The starting design is an 81-residue helical minibinder that sits against a thioredoxin from Cyanobacteriota, mainly through its fifth helix. Every structure and binding outcome here is a prediction, and none has been checked by experiment.

Target sequence: MQIDTAEVERFIQEVNESELPVLVDFWAPGCQPCEMLSPIVDKIATQYSDHLKLIKINVEKSFSIPMHYNLDCFPTLLMFNAGQVVEKIVGTVPEAVLMKVIRKHLAT

Starting binder sequence: NREERIIKKAKKKFKKEKSFIKKAKKILGLEELSDDEFLEKLVRRMLDPKENERVPQKLLKNGLAHSPAFWRFLRFLVEEQ

Structure prediction before any mutation:
């Protein structure tokens, strides 16, 4: 079984090049909790578009990136600041909880 | 031999993962195999350069993306290779 290391390296580079904190939404088609969380994540990313970058990873199309981060449950949100994972949220949470966690790490 | 050691470990580690095994058997059309025979065949196919992209991709697209046991199985194979 083979990991696509070039894909992982490109993802890491995209995160490292961001001047903003990066929120990464790992999701799968047909996942009801993912479908519930997605509009909440989209709303927050739009509201904080000057302070936060959103990346969405479809784990059916890209298993190497979730493998690199040892993910096994979806949805999972990872938040990066300066190339480092600073938050991991597994499953769904209320919007207010997600907002509070994200605000801790927003760029000024 | 390395492949046989990996198969032996997979059988021990995943033999109680009944939901994962049942779903994977159905997707691959191998429901007639015992769980041990299936885990052996799955490991061999996942290690075979001709199948090691197609088989995990087929499983992911057919619902195993939602199975934590499947992701642990993939990670197990990467670490044992």
């Amino acid at each position: 079984m083979q990991i696509d290391t070039a894909e992982v390296e490109r993802f890491i580079q995209e995160v490292n090049e961001s001047e903003l904190p990066v929120l990464v939404d790992f999701w799968a088609p047909g996942c009801q909790p993912c479908e519930m969380l997605s509009p909440i994540v989209d709303k927050i990313a739009t509201q904080y578009s000057d302070h936060l970058k959103l990346i969405k990873i479809n784990v059916e199309k890209s298993f190497s990136i979730p493998m690199h981060y040892n993910l096994d449950c979806f949805p999972t949100l990872l938040m990066f600041n300066a190339g480092q994972v600073v938050e991991k949220i597994v499953g769904t949470v209320p919007e207010a909880v997600l907002m509070k966690v994200i605000r801790k790490h927003l760029a000024t | 031999n390395r492949e046989e050691r990996i198969i032996k470990k997979a059988k021990k580690k995943f033999k109680k993962e009944k939901s994962f095994i049942k779903k994977a058997k159905k997707i691959l059309g191998l429901e007639e195999l015992s769980d041990d025979e299936f885990l052996e065949k799955l490991v061999r196919r996942m290690l075979d350069p001709k199948e090691n992209e197609r088989v995990p991709q087929k499983l992911l697209k057919n619902g195993l993306a939602h199975s934590p046991a499947f992701w642990r199985f993939l990670r197990f194979l990467v670490e044992e290779q």

On binder helix 5, W71 lies among target V59, F63, P66, M67, D72 and F74, while P68, R72 and R75 meet the target loop from N70 to C73. Binder M46, L74, V78 and Q81 gather around target M1. Binder L60 rests on target F63, and binder H66 reaches target P29 and C31.

Each variant makes one substitution in the reference, meaning the best design so far, which is initially the starting design.

## Variant 1: M to L at position 46

Binder M46, in helix 3, shares a backbone-to-backbone hydrogen bond with target M1. Predicted binding after the change to leucine is on par with that of the reference, so M46 stays. The hydrogen bond survives, probably because it needs no particular side chain. Binder P56 and Q57 gain contact with target F63, while binder R75 loses its packing against target M67.

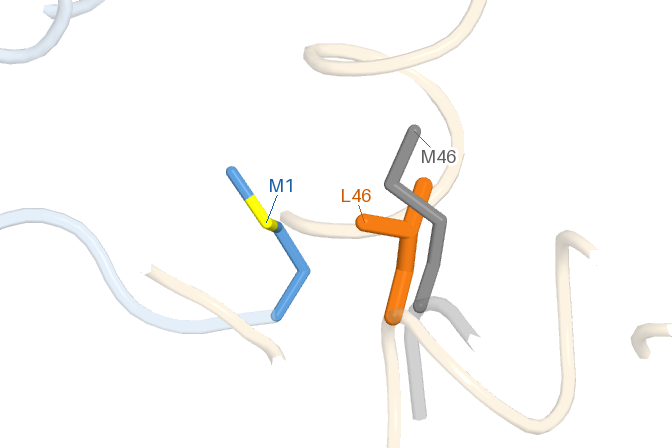
M to L at position 46 beside target M1, with the old side chain gray, the new one orange and target residues blue. Each close-up shows one of several predicted models, with close polar atoms joined by dashes; only those that persist from model to model count as bonds in the text.

## Variant 2: R to S at position 75

Binder R75, in helix 5, lies against target M67 and N70 and hydrogen bonds to N70 and the backbone of L71. Serine appears inconsequential for predicted binding and is not kept. It only grazes target M67, which suggests that the arginine's contacts add little net benefit, perhaps because water can satisfy the same polar groups.

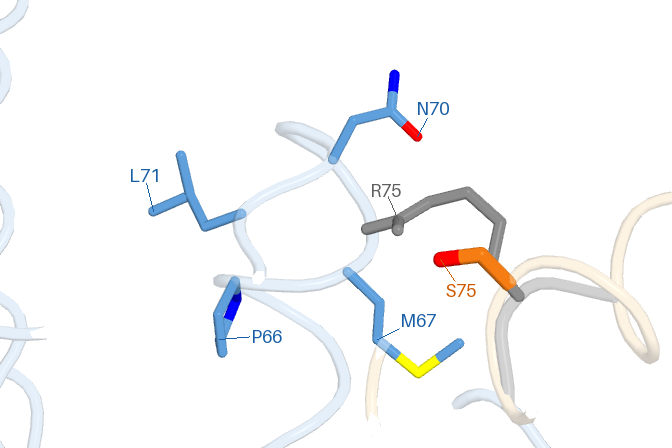
R to S at position 75, with target P66, M67, N70 and L71.

## Variant 3: A to R at position 65

Binder A65 sits in a loop, lightly touching target A28, V59, E60 and F74. Versus the reference, the arginine variant is predicted to bind far worse, and A65 stays. The binder can no longer be placed with confidence. A long, charged side chain probably cannot fit where a methyl group already brushes the target.

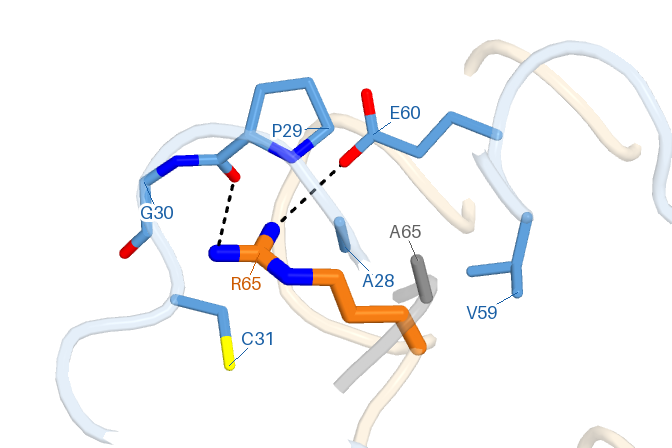
A to R at position 65, with target A28, P29, G30, C31, V59 and E60.

## Variant 4: H to Q at position 66

Binder H66, in the same loop, contacts target C31 and hydrogen bonds to the backbone of P29. With glutamine, the modelled association seems to improve, and this variant becomes the reference. Q66 keeps the C31 contact but loses the hydrogen bond, so the contacts do not explain the gain. A flexible amide may suit this spot better than a rigid ring.

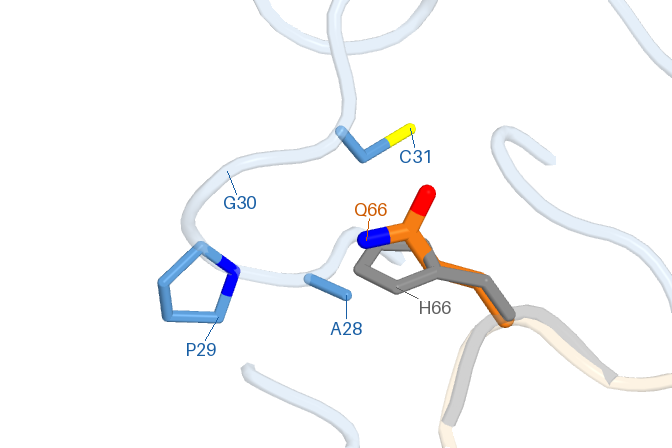
H to Q at position 66, with target A28, P29, G30 and C31.

## Variant 5: W to K at position 71

Binder W71, in helix 5, nestles among target V59, F63, P66, M67, D72 and F74. If lysine replaces it, the reference is expected to be the better binder by far, so W71 stays. No reliable bound arrangement emerges. Lysine likely cannot cover this mostly nonpolar patch as the broad indole ring does, and burying its charge would be costly.

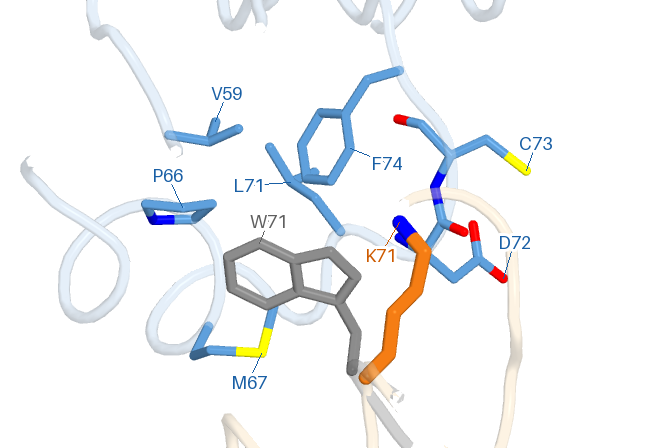
W to K at position 71, with target V59, P66, M67, L71, D72, C73 and F74.

## Variant 6: L to M at position 74

Binder L74, in helix 5, touches target M1 and M67. Computed binding with methionine is better than that of the reference, and M74 is carried forward alongside Q66. It keeps both partners, and binder M46 now also packs against target M1. The unbranched, flexible side chain may let this cluster of methionines settle together more closely.

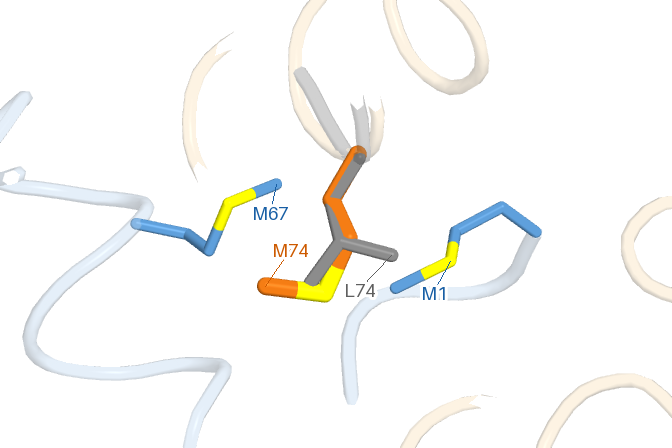
L to M at position 74, with target M1 and M67.

## Variant 7: P to A at position 56

In the new reference, binder P56 in helix 4 rests against target M1. Alanine appears detrimental to predicted binding and is dropped. It scarcely reaches M1, although binder N52 gains contact with that residue and binder M74 with target F63. The proline ring probably supplies packing or a local backbone shape that these new contacts cannot replace.

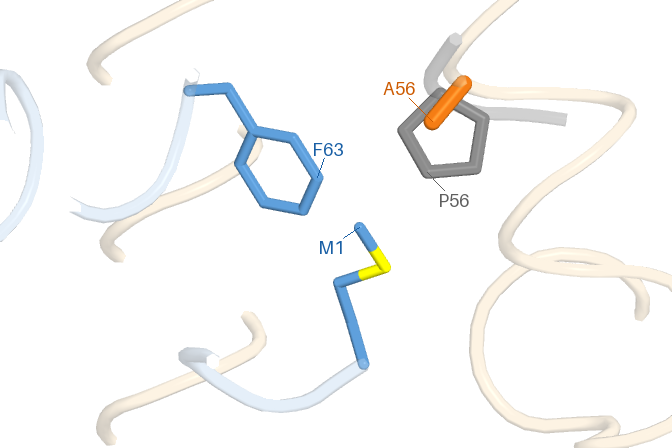
P to A at position 56, with target M1 and F63.

## Variant 8: L to E at position 28

Binder L28, in helix 2, makes no consistent contact with the target. The glutamate variant is predicted to bind about as well as the reference, which stays unchanged. E28 is also clear of the target, which likely explains why the added charge matters little.

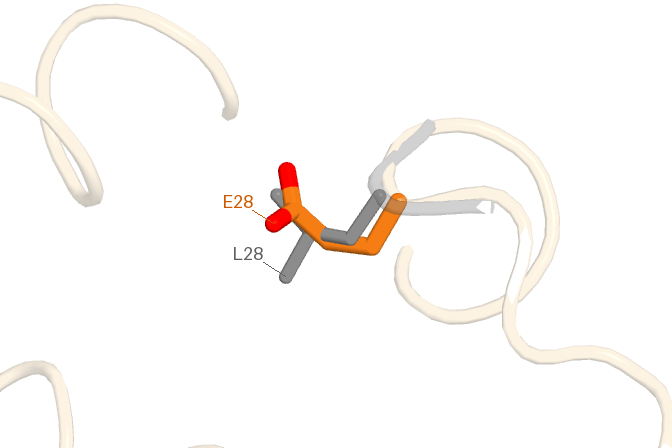
L to E at position 28, with no target residue close enough to draw.

## Variant 9: M to L at position 46

With Q66 and M74 in place, binder M46 both packs against target M1 and hydrogen bonds to its backbone. With leucine, the modelled association seems to deteriorate, so M46 stays. The hydrogen bond persists but the packing goes, while binder F70 and M74 gain contact with target F63.

The same substitution was neutral in variant 1, plausibly because M46 then had no such packing to lose. A substitution's effect can depend on the rest of the design.

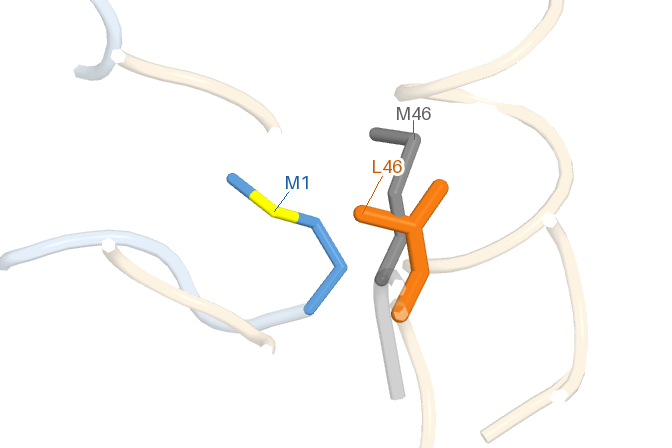
M to L at position 46, with target M1.

## Variant 10: Q to I at position 81

Q81, the binder's C-terminal residue, lies against target M1 and hydrogen bonds to its backbone. If isoleucine takes its place, the reference is expected to remain the better binder, and Q81 is retained. I81 only skims M1. Its side chain cannot form a hydrogen bond, and its branched shape may also fit less well.

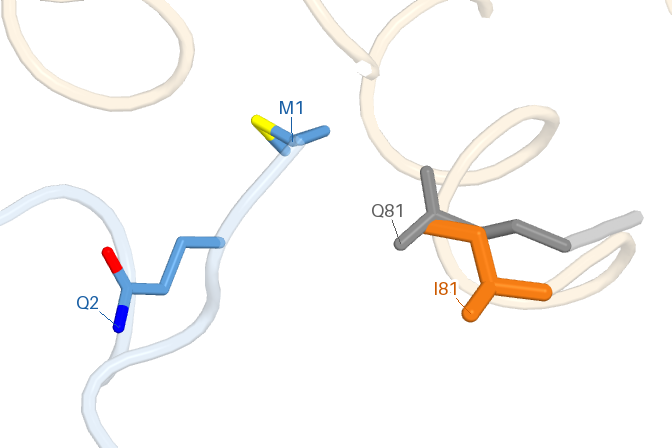
Q to I at position 81, with target M1 and Q2.

## Variant 11: N to G at position 62

Binder N62, in helix 4, has no lasting partner on the target. Predicted binding with glycine is level with that of the reference, so N62 stays. G62 has no partner either. Glycine can loosen a helix, but any such cost does not show here.

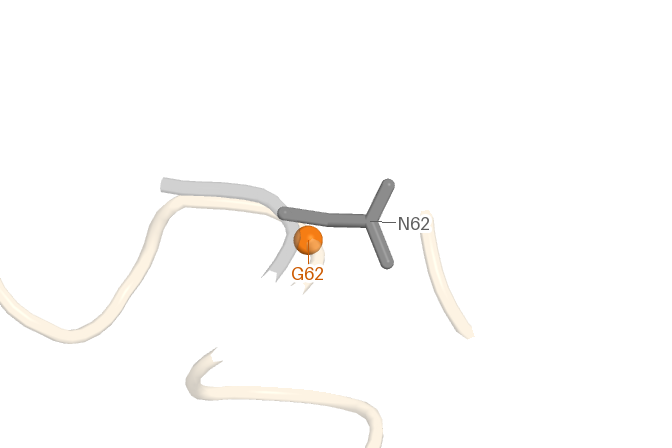
N to G at position 62, with no target residue near enough to show.

## Variant 12: V to A at position 43

Binder V43, in helix 3, does not steadily engage the target. Alanine appears to make little difference to computed binding and is not adopted. A43 likewise stays out of the interface. Binder R75 loses its hydrogen bond to target N70, which supports the inference that this bond is dispensable.

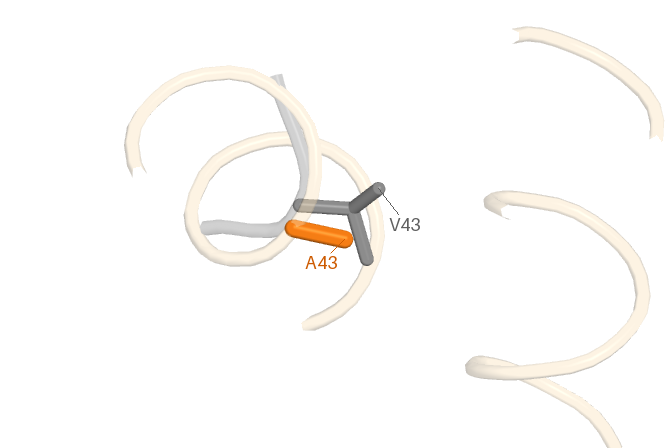
V to A at position 43, with no target residue within drawing range.

## Variant 13: V to A at position 78

Binder V78, in helix 5, contacts target M1 and I3. Versus the reference, the alanine variant is predicted to bind about equally well, and V78 stays. A78 only brushes target M1, I3 and M67, and binder L77 loses its packing against M1. Binder N52 may compensate by settling against target M1 and forming a backbone-to-backbone hydrogen bond with target Q2.

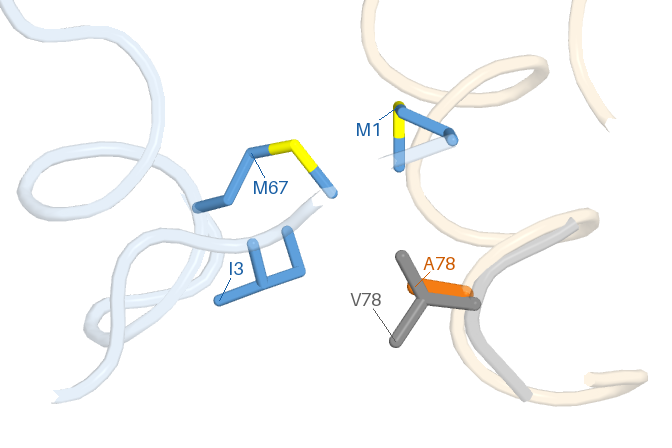
V to A at position 78, with target M1, I3 and M67.

## Variant 14: Q to L at position 81

Binder Q81 meets target M1 through packing and a hydrogen bond to its backbone. With leucine, the modelled association seems to weaken, so the reference stands. L81 makes only faint contact with M1, although binder N52 gains packing there. Two differently branched nonpolar residues fare alike, which points to glutamine's polar amide as the useful feature.

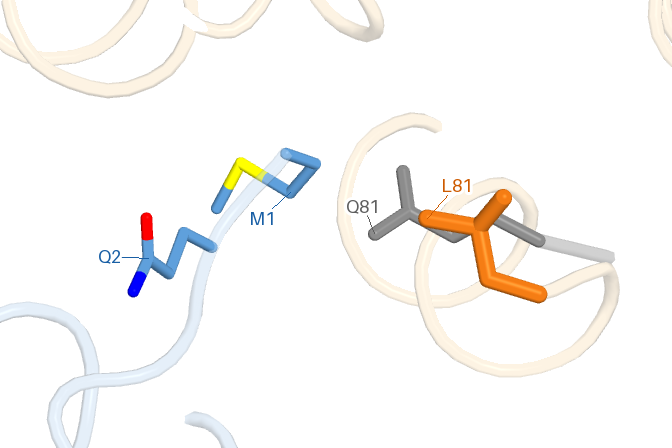
Q to L at position 81, with target M1 and Q2.

## Variant 15: R to K at position 2

Binder R2, in helix 1, has no persistent target contact. If lysine is substituted, the variant is expected to match the reference, so R2 stays. K2 also lies away from the target and keeps the positive charge, so the interface probably feels little change.

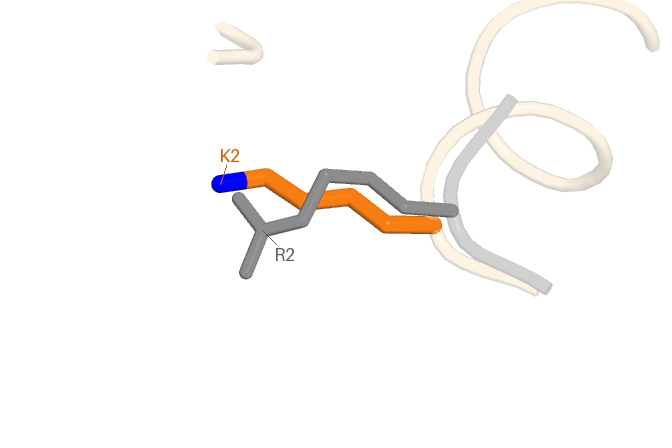
R to K at position 2, with no target residue close enough to appear.

## Variant 16: E to K at position 79

Binder E79 belongs to helix 5 but makes no regular contact with the target. Computed binding after the switch to lysine is comparable to that of the reference, and E79 stays. K79 finds no steady partner. Binder R75 gains a salt bridge with target D72 and loses its hydrogen bond to N70, while binder L77 loses its packing against target M1. These shifts may be minor or may cancel out.

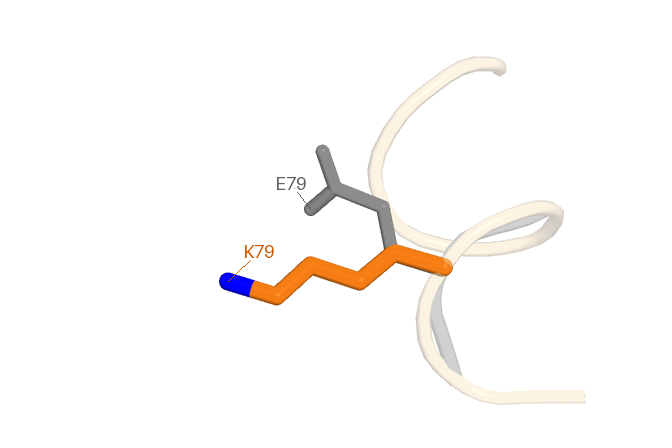
E to K at position 79, with no target residue near enough to draw.

## Variant 17: N to S at position 52

Binder N52, in helix 4, grazes target M1 and Q2. Serine appears neutral for predicted binding and is not carried forward. S52 retains just a light touch on M1, and the asparagine probably had little contribution to lose.

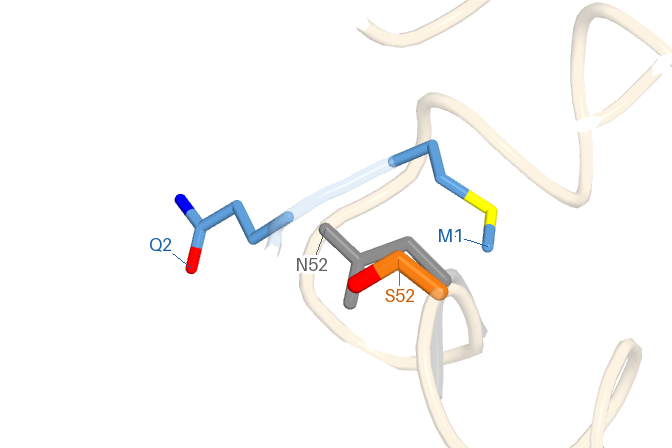
N to S at position 52, with target M1 and Q2.

## Variant 18: L to E at position 60

Binder L60, in helix 4, leans on target F63. Versus the reference, the glutamate variant is predicted to bind far worse, so L60 stays. The prediction gives no dependable placement of the binder. A carboxylate is likely a poor partner for the nonpolar ring, and nearby target E60 may repel it.

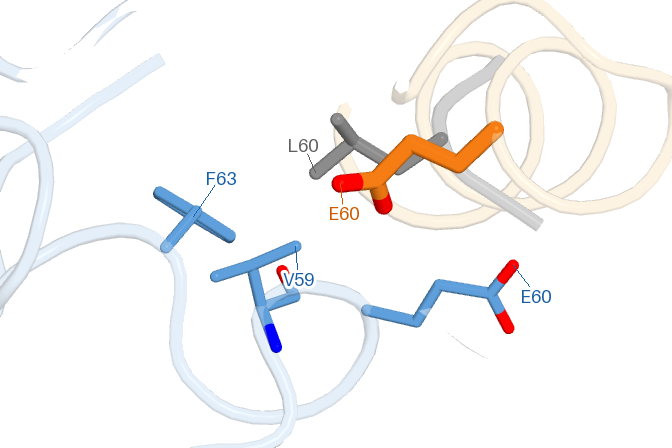
L to E at binder position 60, with target V59, E60 and F63.

## The resulting design and what the target favors

The best design overall is variant 6, which carries H to Q at position 66 and L to M at position 74. It is predicted to bind far better than the starting design, with a confidently modelled interface.

Final binder sequence: NREERIIKKAKKKFKKEKSFIKKAKKILGLEELSDDEFLEKLVRRMLDPKENERVPQKLLKNGLAQSPAFWRFMRFLVEEQ

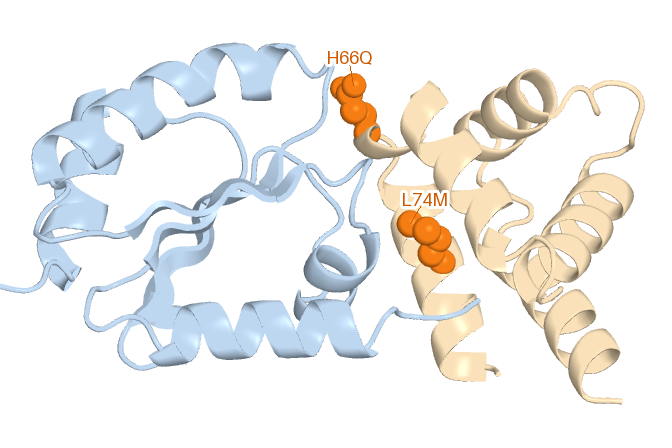
The whole final complex, with the target pale blue, the binder pale orange and the side chains that differ from the start as orange spheres.

The predictions favor nonpolar cover for the target patch around F63 and M67, supplied by a broad aromatic ring at binder position 71 and a leucine at 60. In the binder loop facing target A28 to C31, they favor small alanine over arginine at 65 and glutamine over histidine at 66.

Around target M1, they favor flexible methionines at binder positions 46 and 74, proline at 56 and a hydrogen-bonding glutamine at 81. Binder positions 75 and 78 touch the target but each tolerates a smaller residue, and the substitutions tried away from the interface change little.

For predicted binding, the changes most to avoid are charged residues like those tried at binder positions 60 and 71, and a bulky, charged one at 65. Smaller penalties come from thinning the packing that positions 46 and 56 give target M1, or from replacing the amide at 81 with a nonpolar side chain.